Q: What surface of the target does this binder cover?

A: The target is the small subunit of an NADPH nitrite reductase. The binder covers a strand bearing a tryptophan, a nearby loop with lysine and tyrosine, and a helical arginine.

Q: Here is the target sequence: MKQQVCHLSELTPFQGCGAWIGDQQAALFYLPGDEPHVYALQNWDPIGKAYVMARGIVGDVKGEPCVASPLYKQHFSLLTGQCVEKPDVALKTWRVLVEEGQVYVLLSETALA

And the starting 76-residue minibinder: SSPNSPVMRKMRALLEIFQSRLNEILKKRSPGIYLMSEEEEILEILISKLDNAIENGDDDEEEVYKIVSQILKLLQ

How do they meet?

A: The binder's first helix and the following loop lie against the strand around target Trp20, while its second helix meets target Lys49, Tyr51 and Arg55. All structures and binding effects here are computed predictions, not experimental findings.

Q: In the binder's helices, Asn23 rests on target Trp20, Ile45 on Leu71, and Asn52 grazes Lys49. Is Asn23Thr/Ile45Glu/Asn52Glu likely to reinforce the interaction?

A: No, it is likely undermined severely. No reliable placement emerges. Putting a charge against target Leu71 may be costly, though the three swaps cannot be separated.

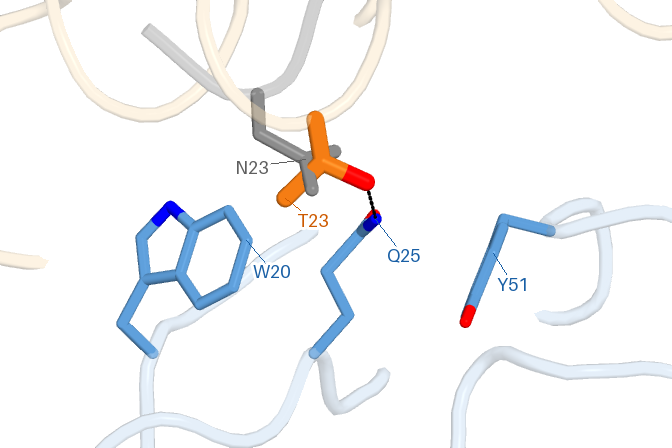
Asn23Thr near target Trp20, Gln25 and Tyr51, with the old side chain gray, the new one orange and target residues blue. Each close-up shows one of several predicted models, with close polar atoms joined by dashes; the text counts only contacts that most of the models share.

Q: Binder Leu26 brushes target Trp20, loop residue Ile33 sits against Cys6, Glu10 and Cys17, and Glu44 hydrogen-bonds to the target's Tyr51 backbone. Say whether Leu26Ile/Ile33Tyr/Glu44Asp raises binding.

A: It doesn't; predicted binding drops sharply, and the new contacts are uncertain. Tyrosine may crowd the isoleucine's site, and the shorter aspartate may fall short of its partner.

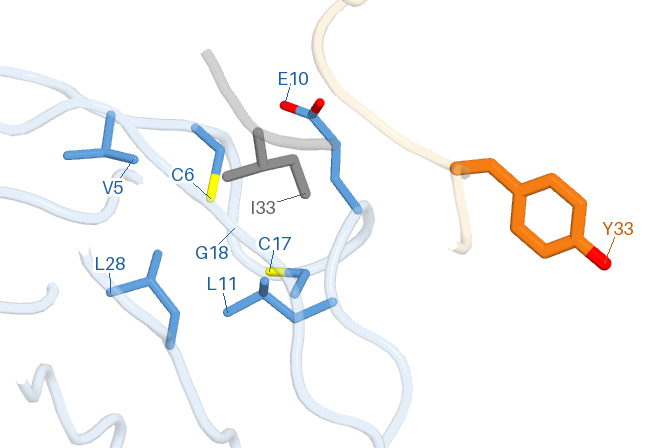
Ile33Tyr, overlaid on the earlier pose, near target Cys6, Glu10 and Cys17.

Q: Next to Ile33, binder Tyr34 lies along target Gly18 to Trp20, while Glu41 forms a salt bridge with target Arg55. What would you expect from Ile33Leu/Tyr34Gln/Glu41Gln?

A: Probably much weaker binding. The variant finds no convincing fit, perhaps because it gives up an aromatic ring and a charge pair together.

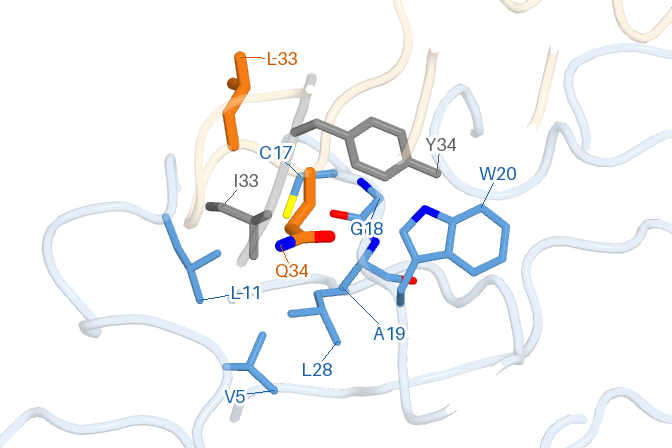
Tyr34Gln/Ile33Leu, overlaid on the earlier pose, near target Cys17, Gly18 and Trp20.

Q: Binder Tyr34 also hydrogen-bonds to target Gln25, and Glu44 leans on target Tyr51 and Val52. Does Tyr34Phe/Glu44Gln make the binder stickier?

A: Yes, it is predicted to be far stickier, and becomes the running best. Phe34 keeps the backbone bond to target Gly18 and now nestles against Gln25. Gln44 loses its hydrogen bond but contacts target Ala50 and Tyr51. Binder Ser30 and Gly32 gain backbone bonds to target Trp20, while Met36 lets go of Arg55. A better-seated loop may explain the gain, but neither swap is tested alone.

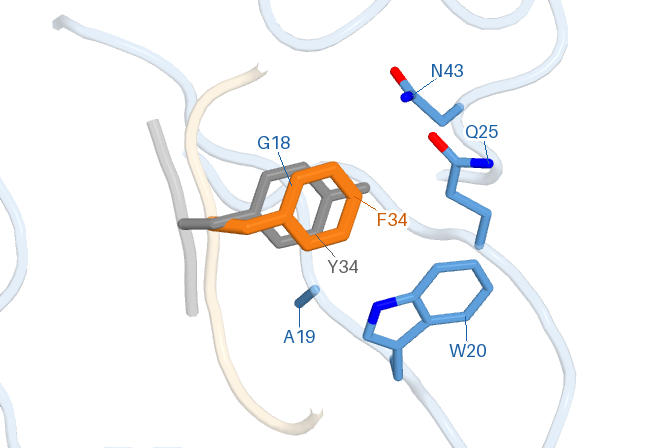
Tyr34Phe beside target Gly18, Ala19, Trp20 and Gln25.

Q: In that design, Gly32 bonds to target Trp20, Met36 skims Gln25, Asn43 and Tyr51, and Gln44 meets Ala50 and Tyr51. Does Gly32Asp/Met36Tyr/Gln44Phe compromise recognition?

A: Yes, modelled recognition is badly compromised. There is no dependable arrangement to inspect, but two added rings could crowd the area around target Tyr51.

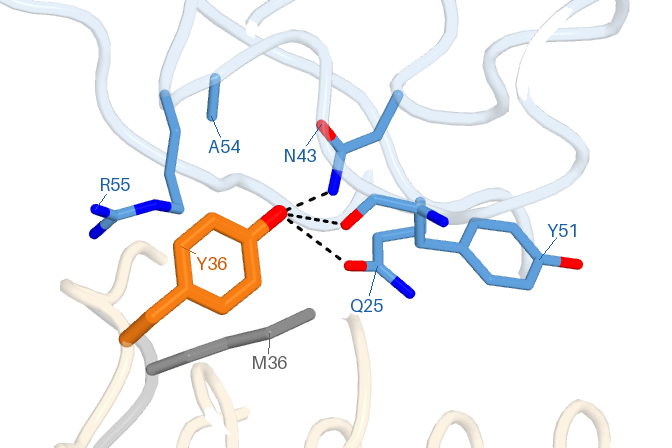
Met36Tyr near target Gln25, Asn43, Tyr51 and Arg55.

Q: Binder Met36 makes only glancing contact, whereas Ser48 hydrogen-bonds to the backbone of target Gly48 and Lys49. Is Met36Leu/Ser48Arg likely to reinforce the interaction?

A: No, it is likely undermined greatly, with no clear docking position. Serine suits a close approach to backbone; arginine plausibly brings too much bulk and a positive charge near target Lys49.

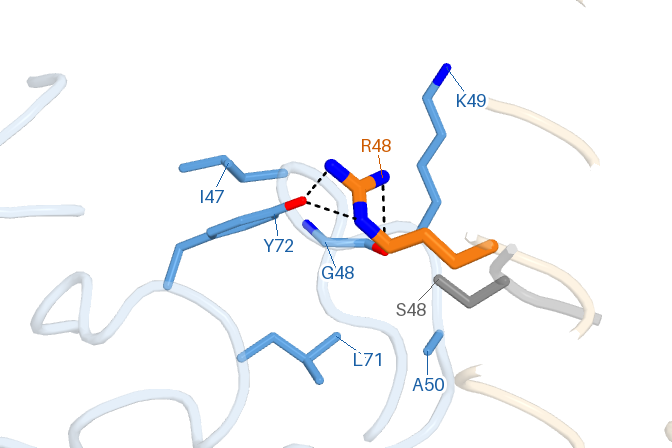
Ser48Arg near target Gly48, Lys49 and Leu71.

Q: Binder Lys27 lies on target Trp20 and pairs with Asp23. Ile33 now also reaches target Ala19, and Met36 remains peripheral. Say whether Lys27Ser/Ile33Asn/Met36Lys raises binding.

A: It doesn't; computed binding is far lower, and the complex is unresolved. Likely costs are removing a salt bridge and putting polar asparagine on a largely nonpolar patch.

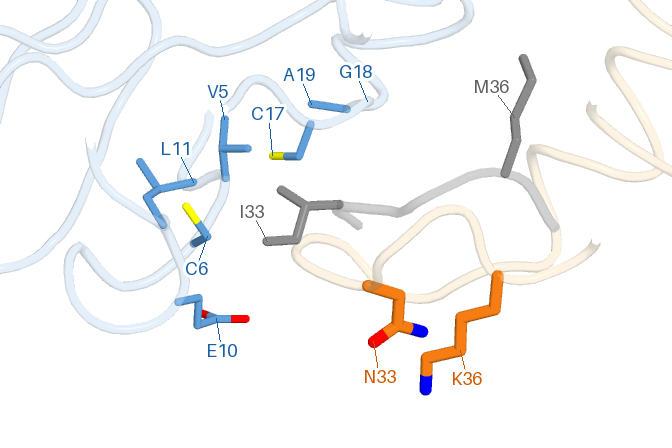
Ile33Asn/Met36Lys, overlaid on the earlier pose, near target Cys6, Cys17 and Ala19.

Q: In the running best, Asn23 hydrogen-bonds to target Gln25 and Glu55 pairs with target Lys49. What should Asn23Gln/Glu55Arg do to binding strength?

A: Probably weaken it a great deal. Gln23 lies against target Tyr51, and the binder's new arginine sits close to Lys49. That repulsion may outweigh the hydrogen bonds gained by binder Met36 and Gln44.

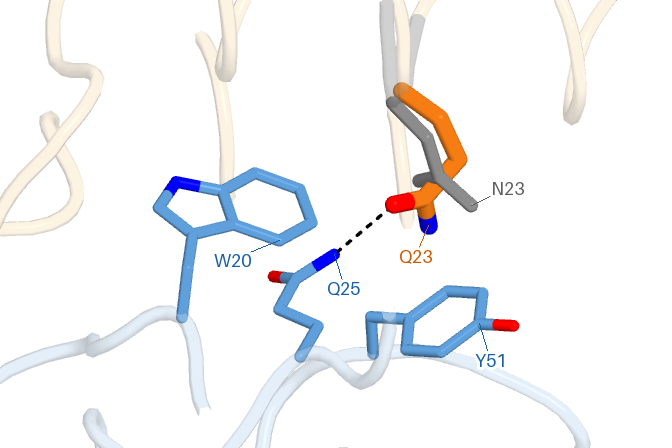
Asn23Gln near target Trp20, Gln25 and Tyr51.

Q: Binder Leu35 touches target Cys17, next to the lightly engaged Met36, and Asn23 has its bond to Gln25. Does Asn23Phe/Leu35Tyr/Met36Asn make the binder stickier?

A: No, it is expected to be much less sticky. Its placement is uncertain, so a lost hydrogen bond and two bulky rings are only possible explanations.

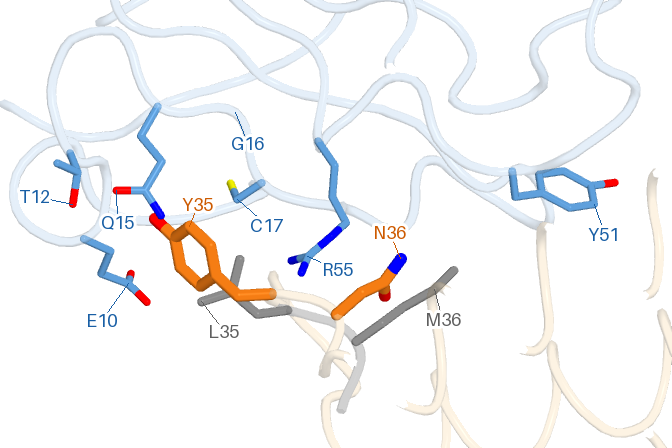
Leu35Tyr/Met36Asn near target Gly16, Cys17 and Arg55.

Q: Along the binder's second helix, Glu41 pairs with target Arg55, Gln44 contacts target Tyr51, and Asp51 pairs with target Lys49. Does Glu41Asp/Gln44Val/Asp51Tyr compromise recognition?

A: Yes, predicted recognition suffers heavily, and no trustworthy fit appears. One acid is shortened, another removed, and valine is a poor helix former; any of these could contribute.

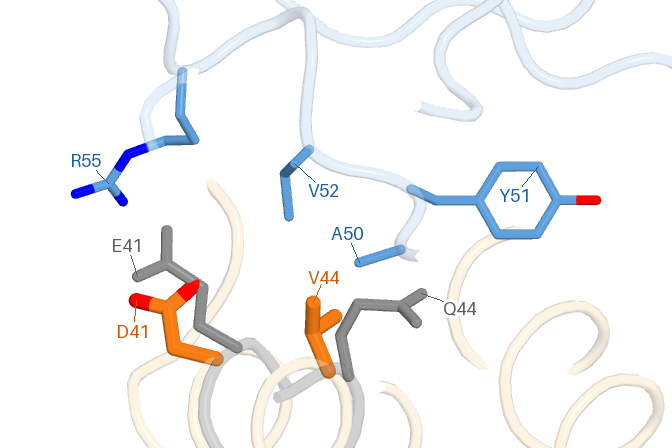
Gln44Val/Glu41Asp, overlaid on the earlier pose, near target Ala50, Tyr51, Val52 and Arg55.

Q: Binder Phe34 covers the target strand, while Asp51 and Glu55 both pair with target Lys49. Is Phe34Glu/Asp51Val/Glu55Ile likely to reinforce the interaction?

A: No, it is likely undermined. The binder shifts: Glu34 makes its backbone bond with target Trp20 instead of Gly18, and Val51 and Ile55 meet target Leu71. Binder Gln19 gains hydrogen bonds, but Ser30 and Gly32 lose theirs. The new contacts apparently fail to replace the ring and salt bridges.

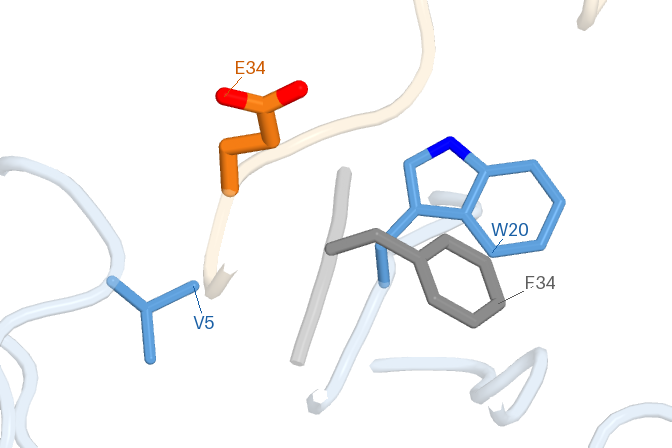
Phe34Glu near target Val5 and Trp20, with the old binder overlaid on the new pose.

Q: Ile33Val/Phe34Leu/Asp51Glu keeps nonpolar side chains for target Cys17 and Trp20, and an acid for Lys49. Say whether it raises binding.

A: It doesn't; modelled binding falls steeply, with no settled orientation. Both loop side chains shrink, which suggests that size and shape matter there, although the longer acid could share the blame.

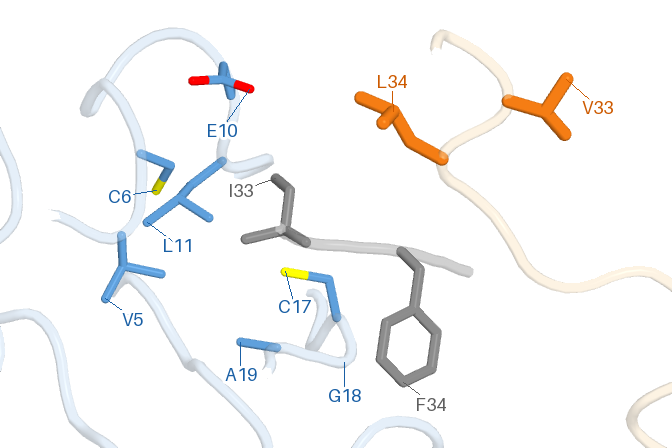
Phe34Leu/Ile33Val, overlaid on the earlier pose, near target Cys6, Cys17 and Ala19.

Q: Binder Leu35, Gln44 and Glu55 meet target Cys17, Tyr51 and Lys49, respectively. What would you expect Leu35Asp/Gln44Arg/Glu55Ile to do to binding?

A: Probably weaken it drastically. The contacts cannot be read reliably, but the variant removes a partner for target Lys49 and adds charges at two neutral contact positions, which may be unfavorable.

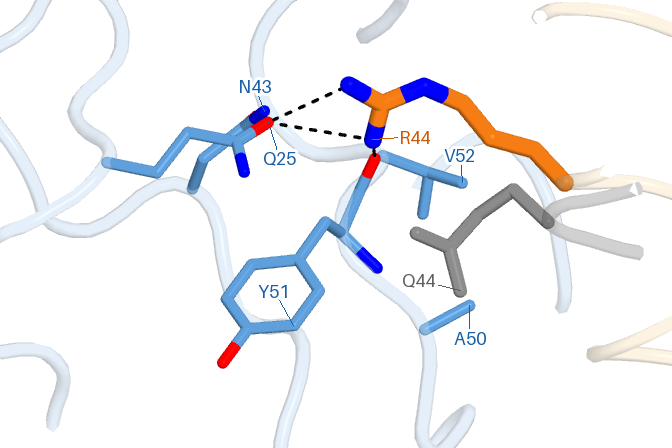
Gln44Arg near target Ala50, Tyr51 and Val52.

Q: Binder Leu35 rests on target Cys17, Ser37 has no lasting contact, and Asn52 just reaches target Gly48, Lys49 and Tyr72. Does Leu35Gln/Ser37Thr/Asn52His make the binder stickier?

A: Yes, it is predicted to be stickier, and all three swaps join the running best. Gln35 still touches target Cys17 and adds a hydrogen bond to the Gly16 backbone. Thr37 and His52 make no persistent contact here. The amide's new bond is a plausible reason, though it is not isolated.

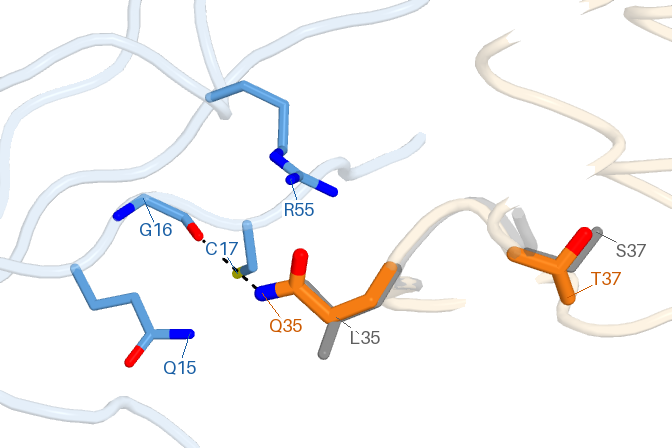
Leu35Gln/Ser37Thr near target Gln15, Gly16, Cys17 and Arg55.

Q: Binder Leu26 grazes target Trp20, Lys27 engages Trp20 and Asp23, and Glu41 pairs with Arg55. Does Leu26Ile/Lys27Arg/Glu41Met compromise recognition?

A: No, computed recognition improves, making this the running best. Ile26 settles onto target Trp20. Arg27 keeps lysine's contacts and also bonds to the target's Gly22 backbone. Met41 trades the salt bridge for packing against target Val52 and Arg55, and Met36 regains its backbone bond to Arg55. Together, these may outweigh contacts lost by binder Asn23, Gly32 and Ile45.

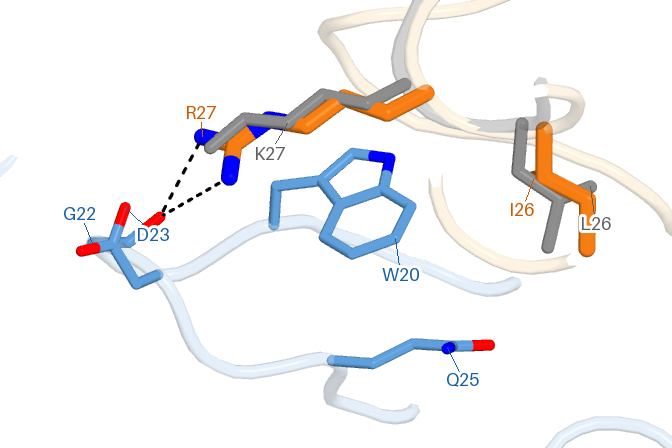
Lys27Arg/Leu26Ile near target Trp20, Gly22 and Asp23.

Q: Now binder Gln19 lies on target Tyr51, Gly32 only skims the strand, and Met41 covers Val52 and Arg55. Is Gln19Leu/Gly32Phe/Met41Trp likely to reinforce the interaction?

A: No, it is likely left about as is, so the running best stays. Leu19 adds contact with target Trp44, Trp41 with Pro70, and Phe32 makes a backbone bond to target Trp20. Losses at binder Gln35, Ser48 and His52 may cancel those gains.

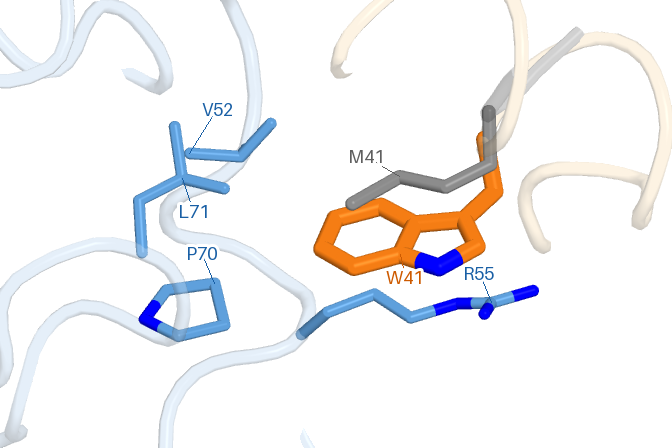
Met41Trp near target Val52, Arg55, Pro70 and Leu71.

Q: Binder Gly32 sits lightly by the strand, and Asp51 rests against target Lys49. Say whether Gly32Lys/Asp51Leu raises binding.

A: It doesn't; predicted binding is roughly flat, and neither swap is kept. Lys32 bonds to target Trp20 through its backbone, and Leu51 contacts target Trp44 and Lys49. Binder Asn23 regains Trp20, while Gln35 loses Cys17. Asp51 has no salt bridge in the running best, which may make its charge dispensable.

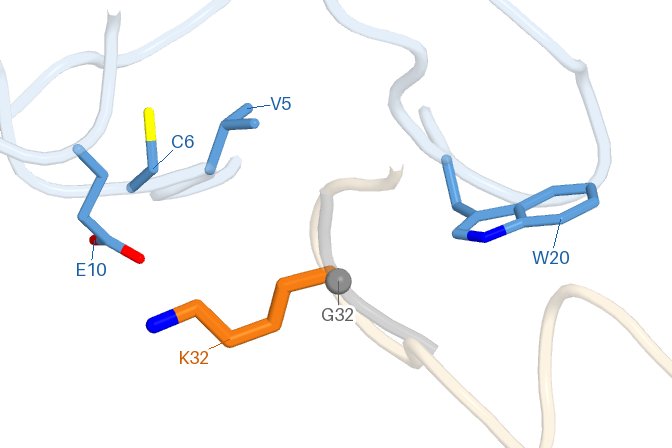
Gly32Lys near target Val5, Cys6, Glu10 and Trp20.

Q: Which design comes out best overall?

A: The one carrying Leu26Ile/Lys27Arg/Tyr34Phe/Leu35Gln/Ser37Thr/Glu41Met/Glu44Gln/Asn52His. It is predicted to bind far better than the start, with a confidently modelled interface in which His52 also touches target Lys49 and bonds to the Gly48 backbone.

Its sequence is: SSPNSPVMRKMRALLEIFQSRLNEIIRKRSPGIFQMTEEEMILQILISKLDHAIENGDDDEEEVYKIVSQILKLLQ

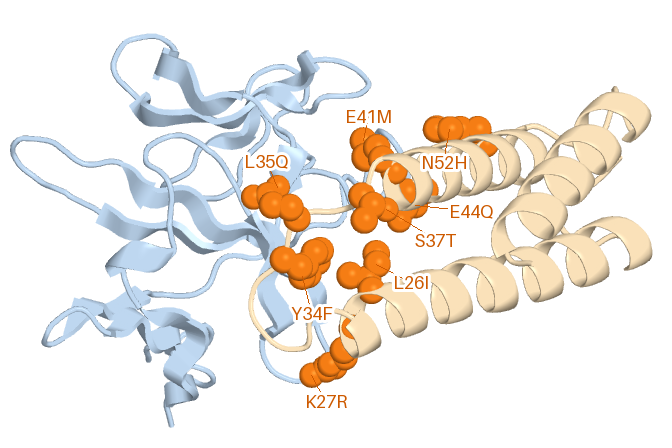
The whole final complex, with the target pale blue, the binder pale orange and side chains that differ from the start as orange spheres.

Q: What does this target want from a binder?

A: The predictions favor a loop fitted along the target strand, with Ile33 against the target's cysteines, an aromatic Phe34 over Gly18 to Trp20, and Gln35 offering an amide to the Gly16 backbone. From the first helix, they favor nonpolar Ile26 and long, positive Arg27 on target Trp20, with the arginine also reaching Asp23, plus Asn23 bonding to target Gln25.

On the second helix, they favor uncharged Met41 and Gln44 over target Ala50 to Val52 and Arg55, a small Ser48 bonding to backbone, and acidic Glu55 beside target Lys49. Binder positions 19, 32, 41 and 51 appear to tolerate some variety, though extra contacts there bring no net predicted gain.

Because the swaps come in groups, each preference is an inference. With that limit, the predictions favor avoiding smaller or strongly polar side chains at binder positions 33 and 34, a bulky ring at 33, and positive charge facing target Lys49.